# Reading a Modelled Interface on a Papain-like Amidase, One Mutation at a Time

## The two chains

The target was a permuted papain-like amidase of the YaeF/YiiX C92 family, from Pseudomonadota. The binder was a minibinder of 78 residues. Every structure and every outcome described here was computed by a model; nothing was measured in a laboratory.

Target sequence: MDRLVNELIVIDKFSLQPGDVLLSYAAQMMDEPGCETGYCHAAIYLGSGEILESDAQGVKKSSVEDILLAYDHIAVMRSEDIWSSARIEALRDFASRHIGKKFNIRALPRIELLRQLSVENPHQEIIDYFAGRATPVEADRETYFCSELVTSAFIDAGIISESAALLFKPETLMPIDIAQDKVFGFFFGYIPKRSNYVIPSDDWFRSNI

Starting binder sequence: MIKLSEKDDKELRKLLKERGLADSPDLYHEGVAMMTAITSTKKDPEEQKKVVDGMYKKIKNPNLKKIIPDMVKFVNNN

A model of the two together, with the target as the first chain:
């Protein structure tokens, strides 16, 4: 019996489908808080070569090529049979509403503290929601961090239900949190920067499927 | 992000599986939110009652609603 270890699932950009989540890796990002795996960016594919993302330039449409100028490879997450035509339309409407909004720069310097506070005091919001004292967390925001935008798109499309959204503090999520949660789908494949690029043998998706 | 204790997580997954709901990541997360609220109000029966009553109003999936009594029983007995 041949033991198949580290078979690379490499895809091209033409394999992308609307709703695919693109997690971007760069080795130089491993020193950034929350990016120890090298994954420091998250975006969502809209179809027709267009990607919705938020970075220092704000909420914008970009391409796989644009992302790979700054990153070494993309890990693609896919939710099979979740992205109905109505949900894809909702995703594209979400994108149209948010183009030009600013990046949530305020969260970056305090990301670790915000994640820590989220763990320490998360339950009261949930209690208040079910007890009828609070409304759901709104999907539409004035600023977006990269993972925050992707998570908000899933909430807006109804893939993350109102009750489930209480668990997601979008402003505290990092790309690795998205990688670990099946609501965003399962690993589908890598898009490398170029044909001779080698996916690191210790890449998170090779070690933690 | 909120996670359940190992004991609570095991019970939630069992309850979801018994009702054919185990394949939905969203329903699992709804279940985590429900179990968290029930557990967090264990010491305050009046508040727990408000939370449980609200769950019947806010949870949309009818099969998920059916596990609420089992969740309450599990939390209050453990």
């Amino acid at each position: 019996m041949d033991r198949l270890v580290n078979e690379l699932i490499v895809i091209d950009k033409f394999s992308l489908q609307p709703g695919d989540v693109l997690l971007s890796y760069a080795a130089q990002m491993m020193d950034e808080p929350g990016c120890e795996t090298g994954y420091c960016h998250a975006a969502i594919y809209l179809g027709s070569g267009e990607i919705l993302e938020s970075d220092a330039q704000g909420v914008k449409k970009s391409s796989v090529e644009d992302i790979l100028l700054a990153y070494d490879h993309i890990a693609v997450m896919r939710s099979e049979d979740i992205w109905s035509s109505a949900r894809i339309e909702a995703l594209r409407d979400f994108a149209s509403r948010h183009i030009g909004k600013k990046f949530n720069i305020r969260a970056l310097p305090r990301i670790e503290l915000l994640r820590q506070l989220s763990v320490e005091n998360p339950h009261q919001e949930i209690i208040d929601y079910f007890a009828g004292r609070a409304t759901p967390v709104e999907a539409d925001r004035e600023t977006y961090f990269c993972s925050e935008l992707v998570t908000s798109a899933f909430i807006d499309a109804g893939i993350i239900s109102e009750s489930a959204a209480l668990l997601f503090k979008p402003e505290t999520l990092m790309p690795i949190d998205i990688a670990q949660d099946k609501v965003f789908g399962f690993f589908f494949g890598y898009i490398p920067k170029r044909s001779n690029y080698v996916i690191p043998s210790d890449d998170w998706f090779r070690s933690n499927i | 992000m909120i996670k359940l204790s190992e004991k609570d997580d095991k019970e939630l997954r069992k309850l979801l599986k018994e009702r054919g709901l185990a394949d939905s990541p969203d329903l699992y997360h709804e279940g985590v939110a429900m179990m968290t609220a029930i557990t967090s109000t264990k010491k305050d029966p009046e508040e727990q009652k408000k939370v449980v009553d609200g769950m019947y109003k806010k949870i949309k999936n009818p099969n998920l609603k059916k596990i609420i009594p089992d969740m309450v029983k599990f939390v209050n007995n453990n």

## The site

The target offered a largely greasy surface. At its centre lay I126, I127, F130 and L167, with H123, Y129 and A131 close by. Polar groups sat around it: S161 and S163 on one side, D181 and K182 near them, and R133 on another edge.

The binder met this surface mainly with two helices. Helix 2 ran from P25 through T41 and made most of the contacts, while helix 3 brought E47, K50, V51, M55 and K58. The loop residues M1, I2 and I59 filled in at the margins. Each round below changed one or two binder residues in the running best, and a new version was carried forward only if its predicted binding improved.

## The ends of helix 2 and helix 3

Round 1 paired two mutations, P to G at position 25 and I to Y at position 59. Predicted affinity decreased, so the starting design remained the running best. P25 had rested against the target's K182 and V183, and G25 lost nearly all of that contact, plausibly because glycine has no side chain to offer. Y59 stayed against F130 and gained a hydrogen bond to S163. The pair was tested together, so the loss can't be assigned to either mutation.

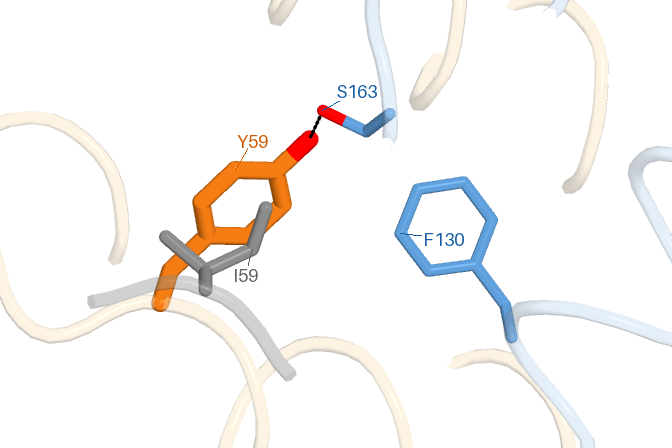
I to Y at position 59, with the old side chain in gray, the new one in orange, and the target's F130 and S163 in blue. These views use one predicted model apiece and draw its polar contacts as dashes; the text follows the consensus of the predictions, so the two can differ.

Round 2 combined T to V at position 41 with M to R at position 55. Predicted binding was weaker, and the starting design stayed in place. V41 still touched the target's I127, and R55 still lay against F130. One plausible reason is that arginine put a charge where methionine had given F130 a greasy partner, but the change at position 41 could also have contributed.

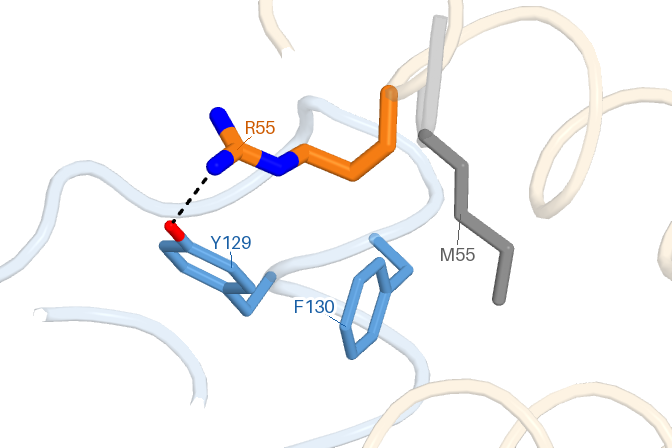
M to R at position 55, beside the target's Y129 and F130.

## The middle of helix 2 and the N-terminal loop

Round 3 brought E to Q at position 30 and T to I at position 36. Predicted affinity increased, and this double mutant became the running best. E30 had hydrogen-bonded to the target's S163; Q30 bonded to S161 instead and kept its contact with S163 and A164. I36 touched H123 and I126, just as T36 had. A larger, greasier side chain probably suited I126, though the round didn't separate that effect from the glutamine's.

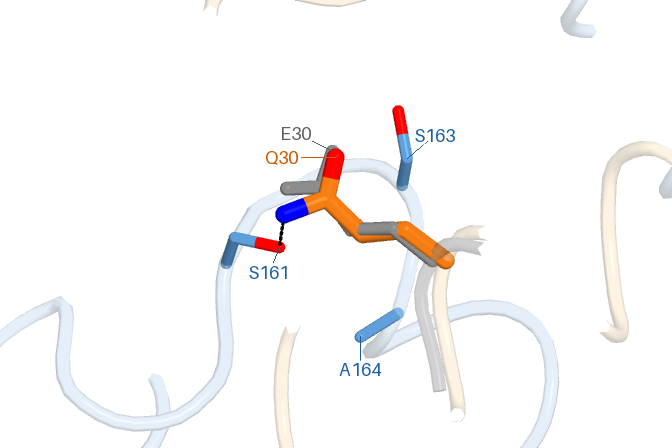
E to Q at position 30, near the target's S161, S163 and A164.

Round 4 started from that new version and tried I to G at position 36 with A to F at position 37. Predicted binding was far weaker, and the running best was kept. G36 lost I126 and held only a faint contact with H123. F37 moved off F130 and spread over P122, H123, I126 and I127. So the phenylalanine gained neighbors while the design got worse, perhaps because its bulk disturbed the helix's fit, or because the isoleucine was gone. The two can't be told apart here.

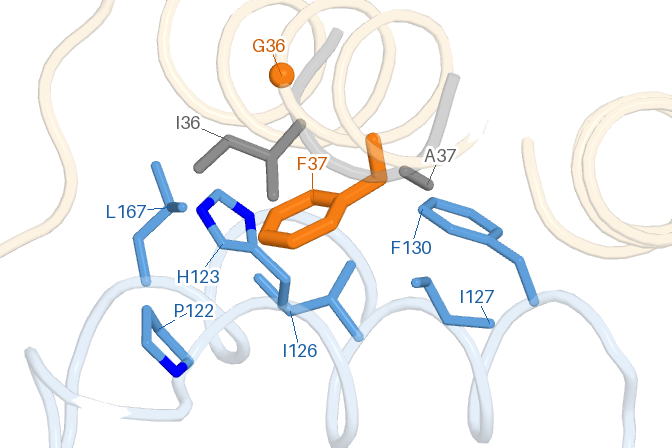
I to G at position 36 and A to F at position 37, among the target's P122, H123, I126, I127, F130 and L167.

Round 5 made a single mutation, I to V at position 2. Predicted affinity was essentially unchanged, so the running best stood. I2, in the N-terminal loop, had touched the target's P122 and L167, and V2 touched the same two residues. Valine is slightly smaller but just as nonpolar, which probably explains the even result.

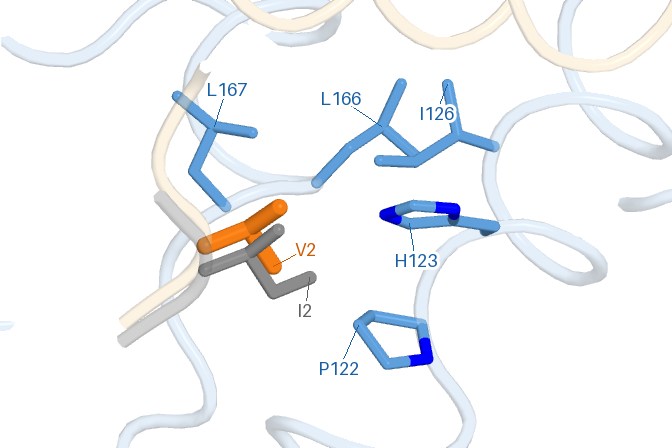
I to V at position 2, near the target's P122, H123, I126, L166 and L167.

Round 6 replaced S with D at position 40. Predicted binding was stronger, and D40 was carried forward in the running best. S40 had already hydrogen-bonded to the target's H123 and touched I127. D40 kept both interactions and added closer contact with H123. An acidic group beside a histidine is a reasonable match, especially if the histidine carries some positive charge. Elsewhere, K50 of the binder came to rest on A131.

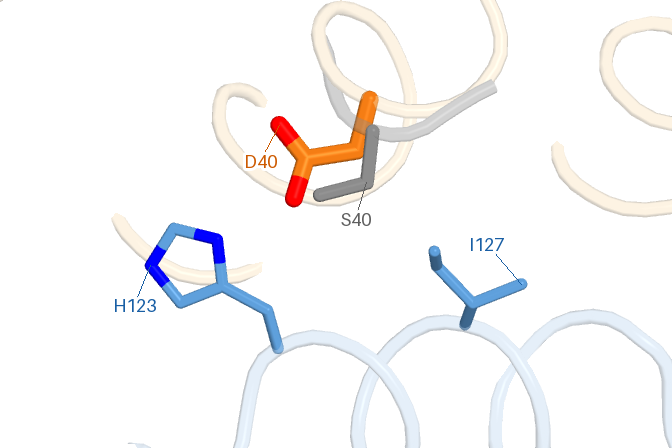
S to D at position 40, near the target's H123 and I127.

## Helix 3 beside R133

Round 7 changed E to N at position 47. Predicted affinity held level, and the running best was unchanged. E47 had formed a salt bridge with the target's R133, while N47, which is uncharged, made only slight contact with R133 and I127. Losing the salt bridge cost nothing noticeable in the model, so that pairing may have contributed little.

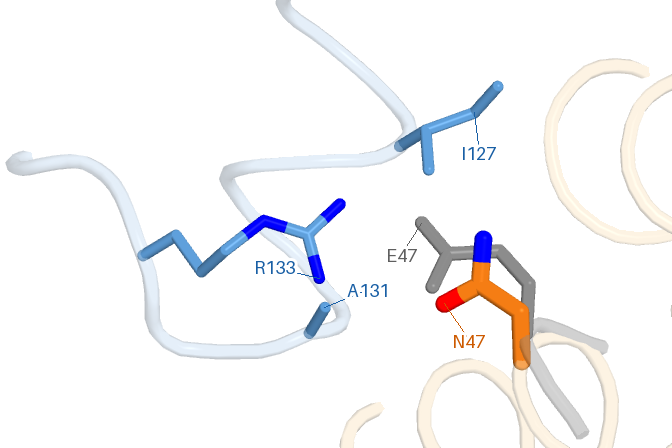
E to N at position 47, near the target's I127, A131 and R133.

Round 8 returned to the same position with E to R. Again predicted binding stayed about the same, and E47 was retained. Putting a positive charge near R133 might have been expected to hurt, but R47 settled into no lasting contact with the target. Taken with the asparagine result, this suggests that position 47 lay at a forgiving edge of the interface.

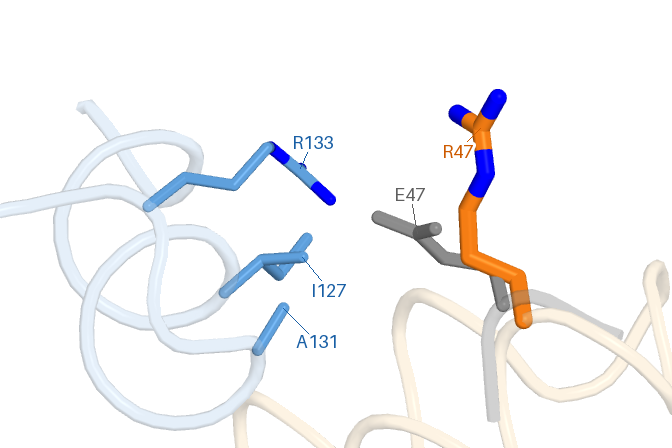
E to R at position 47, near the target's I127, A131 and R133.

Round 9 tested V to I at position 51. There was no clear change in predicted affinity, and the running best stayed as it was. V51 had only grazed the target's I127, F130 and A131, whereas I51 sat more firmly against F130 and A131. The extra contact brought no visible gain; both side chains are nonpolar, so the exchange was a mild one.

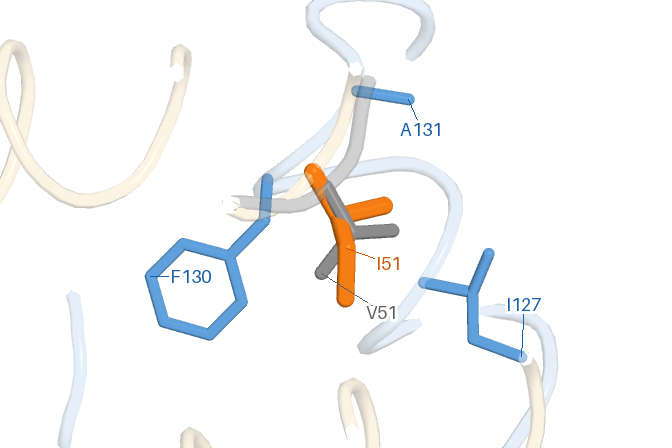
V to I at position 51, near the target's I127, F130 and A131.

## Across both helices

Round 10 joined Q to H at position 30 with K to H at position 58. Predicted affinity decreased sharply, and the running best was kept. H30 still hydrogen-bonded to the target's S161 and added a bond to S163, but lost its contact with A164. K58 had lain along Y129 and F130, and H58 kept only weak contact there. The shorter side chain at position 58 may have mattered, but the round couldn't isolate it.

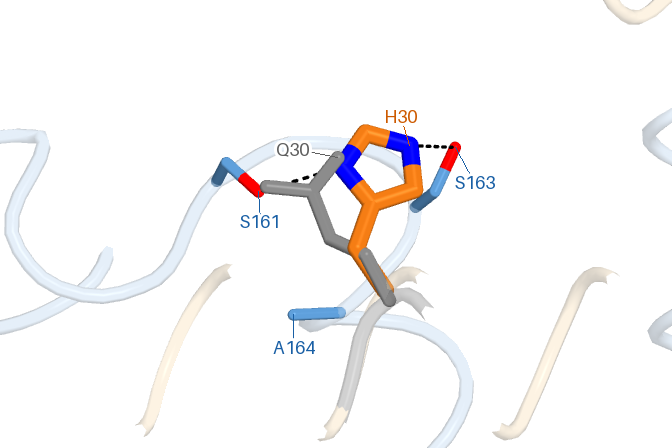
Q to H at position 30, near the target's S161, S163 and A164.

Round 11 mutated T to I at position 41. Predicted binding was weaker, and T41 remained. Both side chains touched the target's I127, and M1 of the binder even gained a contact with L173. The contacts therefore don't explain the loss. Because this mutation was tested alone, it does show that a greasier residue at position 41 was no help to the model.

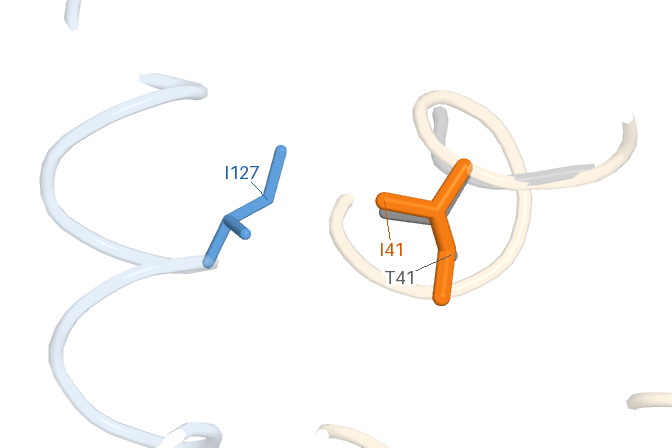
T to I at position 41, near the target's I127.

Round 12 put K to D at position 43 together with M to I at position 55. Predicted affinity barely moved, and the running best held. Position 43 had no lasting contact with the target before or after. I55 stayed against F130, as M55 had, although M34 and I59 of the binder both let go of F130. One nonpolar side chain seems to have stood in for another at position 55.

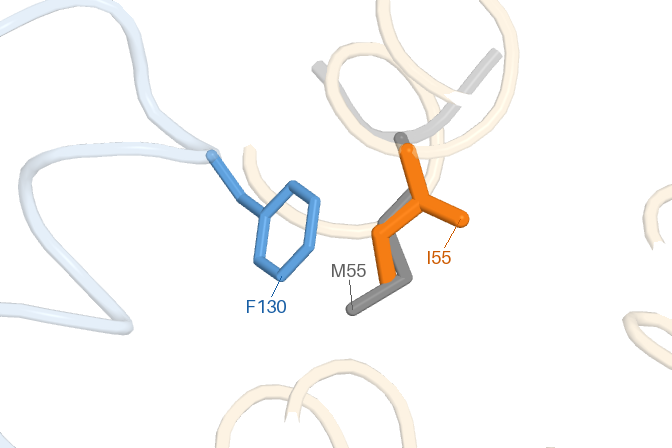
M to I at position 55, near the target's F130.

Round 13 took H to L at position 29 and V to W at position 32. Predicted binding came out about even, and neither mutation was adopted. H29 had touched the target's L167 and F168 and hydrogen-bonded to D181. L29 gave up that bond but reached A164 and V183 as well, and W32 kept V32's contact with L167. Added nonpolar contact may have balanced the lost hydrogen bond, though an opposing effect from W32 can't be excluded.

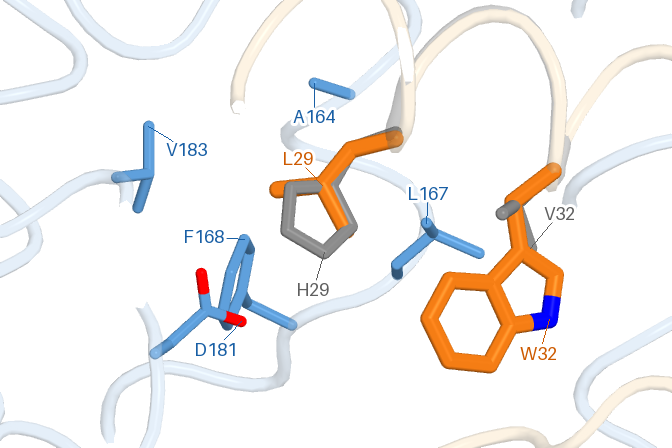
H to L at position 29 and V to W at position 32, near the target's A164, L167, F168, D181 and V183.

Round 14 coupled Q to G at position 30 with K to Y at position 50. Predicted affinity decreased, and the running best was retained. G30 lost the hydrogen bond to the target's S161 and kept only faint contact with S163 and A164. Y50 still touched A131 and removed a positive charge from near R133. Losing the glutamine side chain is a likely cause, but the tyrosine may have played a part.

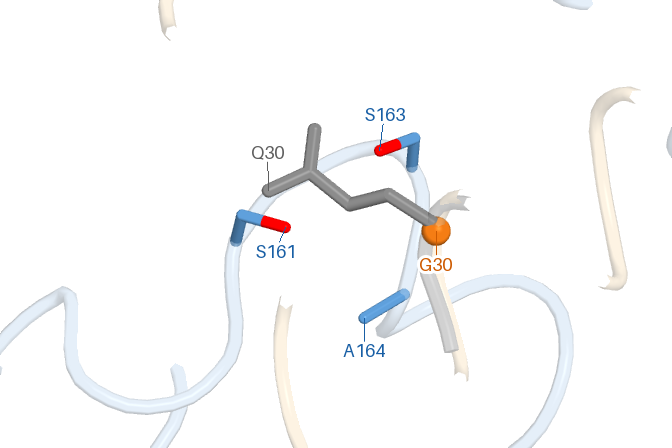
Q to G at position 30, near the target's S161, S163 and A164.

## Returning to positions 36, 51 and 29

Round 15 swapped I for E at position 36. Predicted binding was roughly unchanged, and I36 stayed in the running best. I36 had touched the target's H123 and I126; E36 gave up I126 but formed a hydrogen bond to H123. That new bond may have made up for the lost greasy contact.

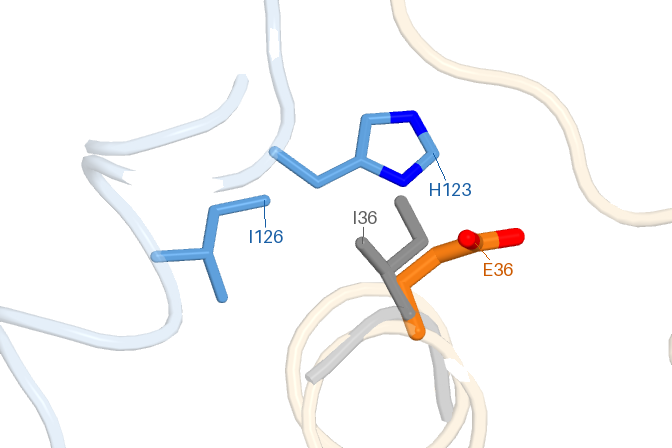
I to E at position 36, near the target's H123 and I126.

Round 16 placed K at position 51 in place of V. Predicted affinity fell by a large margin, and V51 was kept. K51 actually made fuller contact with the target's I127, F130 and A131, but it also brought a positive charge close to R133. Repulsion between like charges, on an otherwise greasy patch, is the likely reason.

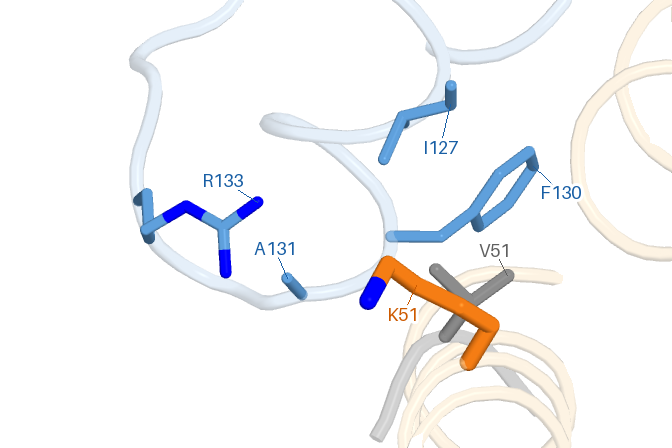
V to K at position 51, near the target's I127, F130, A131 and R133.

Round 17 combined R to Q at position 19 with H to Y at position 29. Predicted binding was much the same, so the running best stood. Position 19 had no lasting contact with the target in either form. Y29 kept the hydrogen bond to D181 and the contacts with L167 and F168, and added A164. Tyrosine can offer both an aromatic ring and a polar group, as histidine does, which fits the even result.

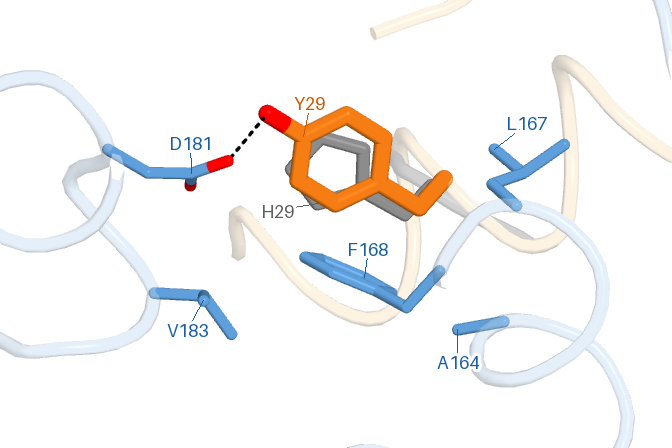
H to Y at position 29, near the target's A164, L167, F168, D181 and V183.

## The best design

The overall best was the version that emerged from round 6. It differed from the start at three positions, with Q30, I36 and D40, and its predicted affinity was far higher than the starting design's.

Final binder sequence: MIKLSEKDDKELRKLLKERGLADSPDLYHQGVAMMIAITDTKKDPEEQKKVVDGMYKKIKNPNLKKIIPDMVKFVNNN

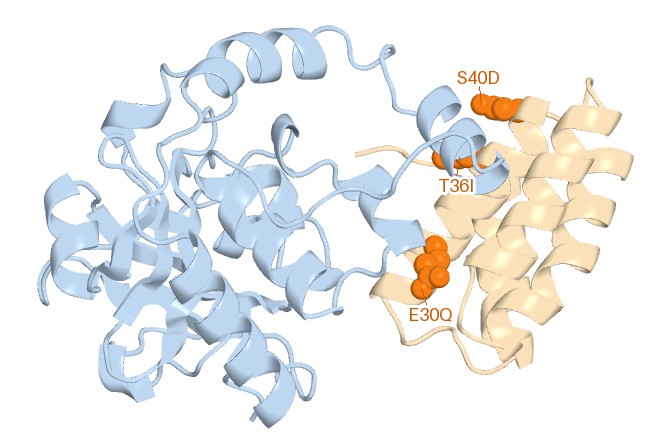
The whole final complex, with the target in pale blue, the binder in pale orange, and the side chains that differ from the start shown as orange spheres.

## What this target wants from a binder

The predictions favor a helix like helix 2 laid across the target's greasy centre, with polar groups placed where the surface turns polar. Aspartate at position 40, beside H123, had the clearest support, because it was tested alone. Glutamine at 30, near S161 and S163, and isoleucine at 36, near H123 and I126, arrived together, so their shares of the gain remain unknown. Glutamate also served at 36. Glycine appeared only in weaker pairs, at positions 25, 30 and 36, so it is best avoided there, with some doubt.

Around F130, the predictions favor nonpolar side chains at positions 51 and 55. Lysine at 51, near R133, is the clearest thing to avoid; arginine at 55 is suspect but was never tested alone. Threonine at 41 is worth keeping, even though the contacts don't show why.

Other positions appeared more forgiving. Position 2 accepted valine, position 47 did without its salt bridge, and position 29 seemed to accept leucine or tyrosine, each tested alongside a second mutation. More contact didn't reliably mean stronger predicted binding: F37 and K51 both touched more of the target in designs that came out far weaker.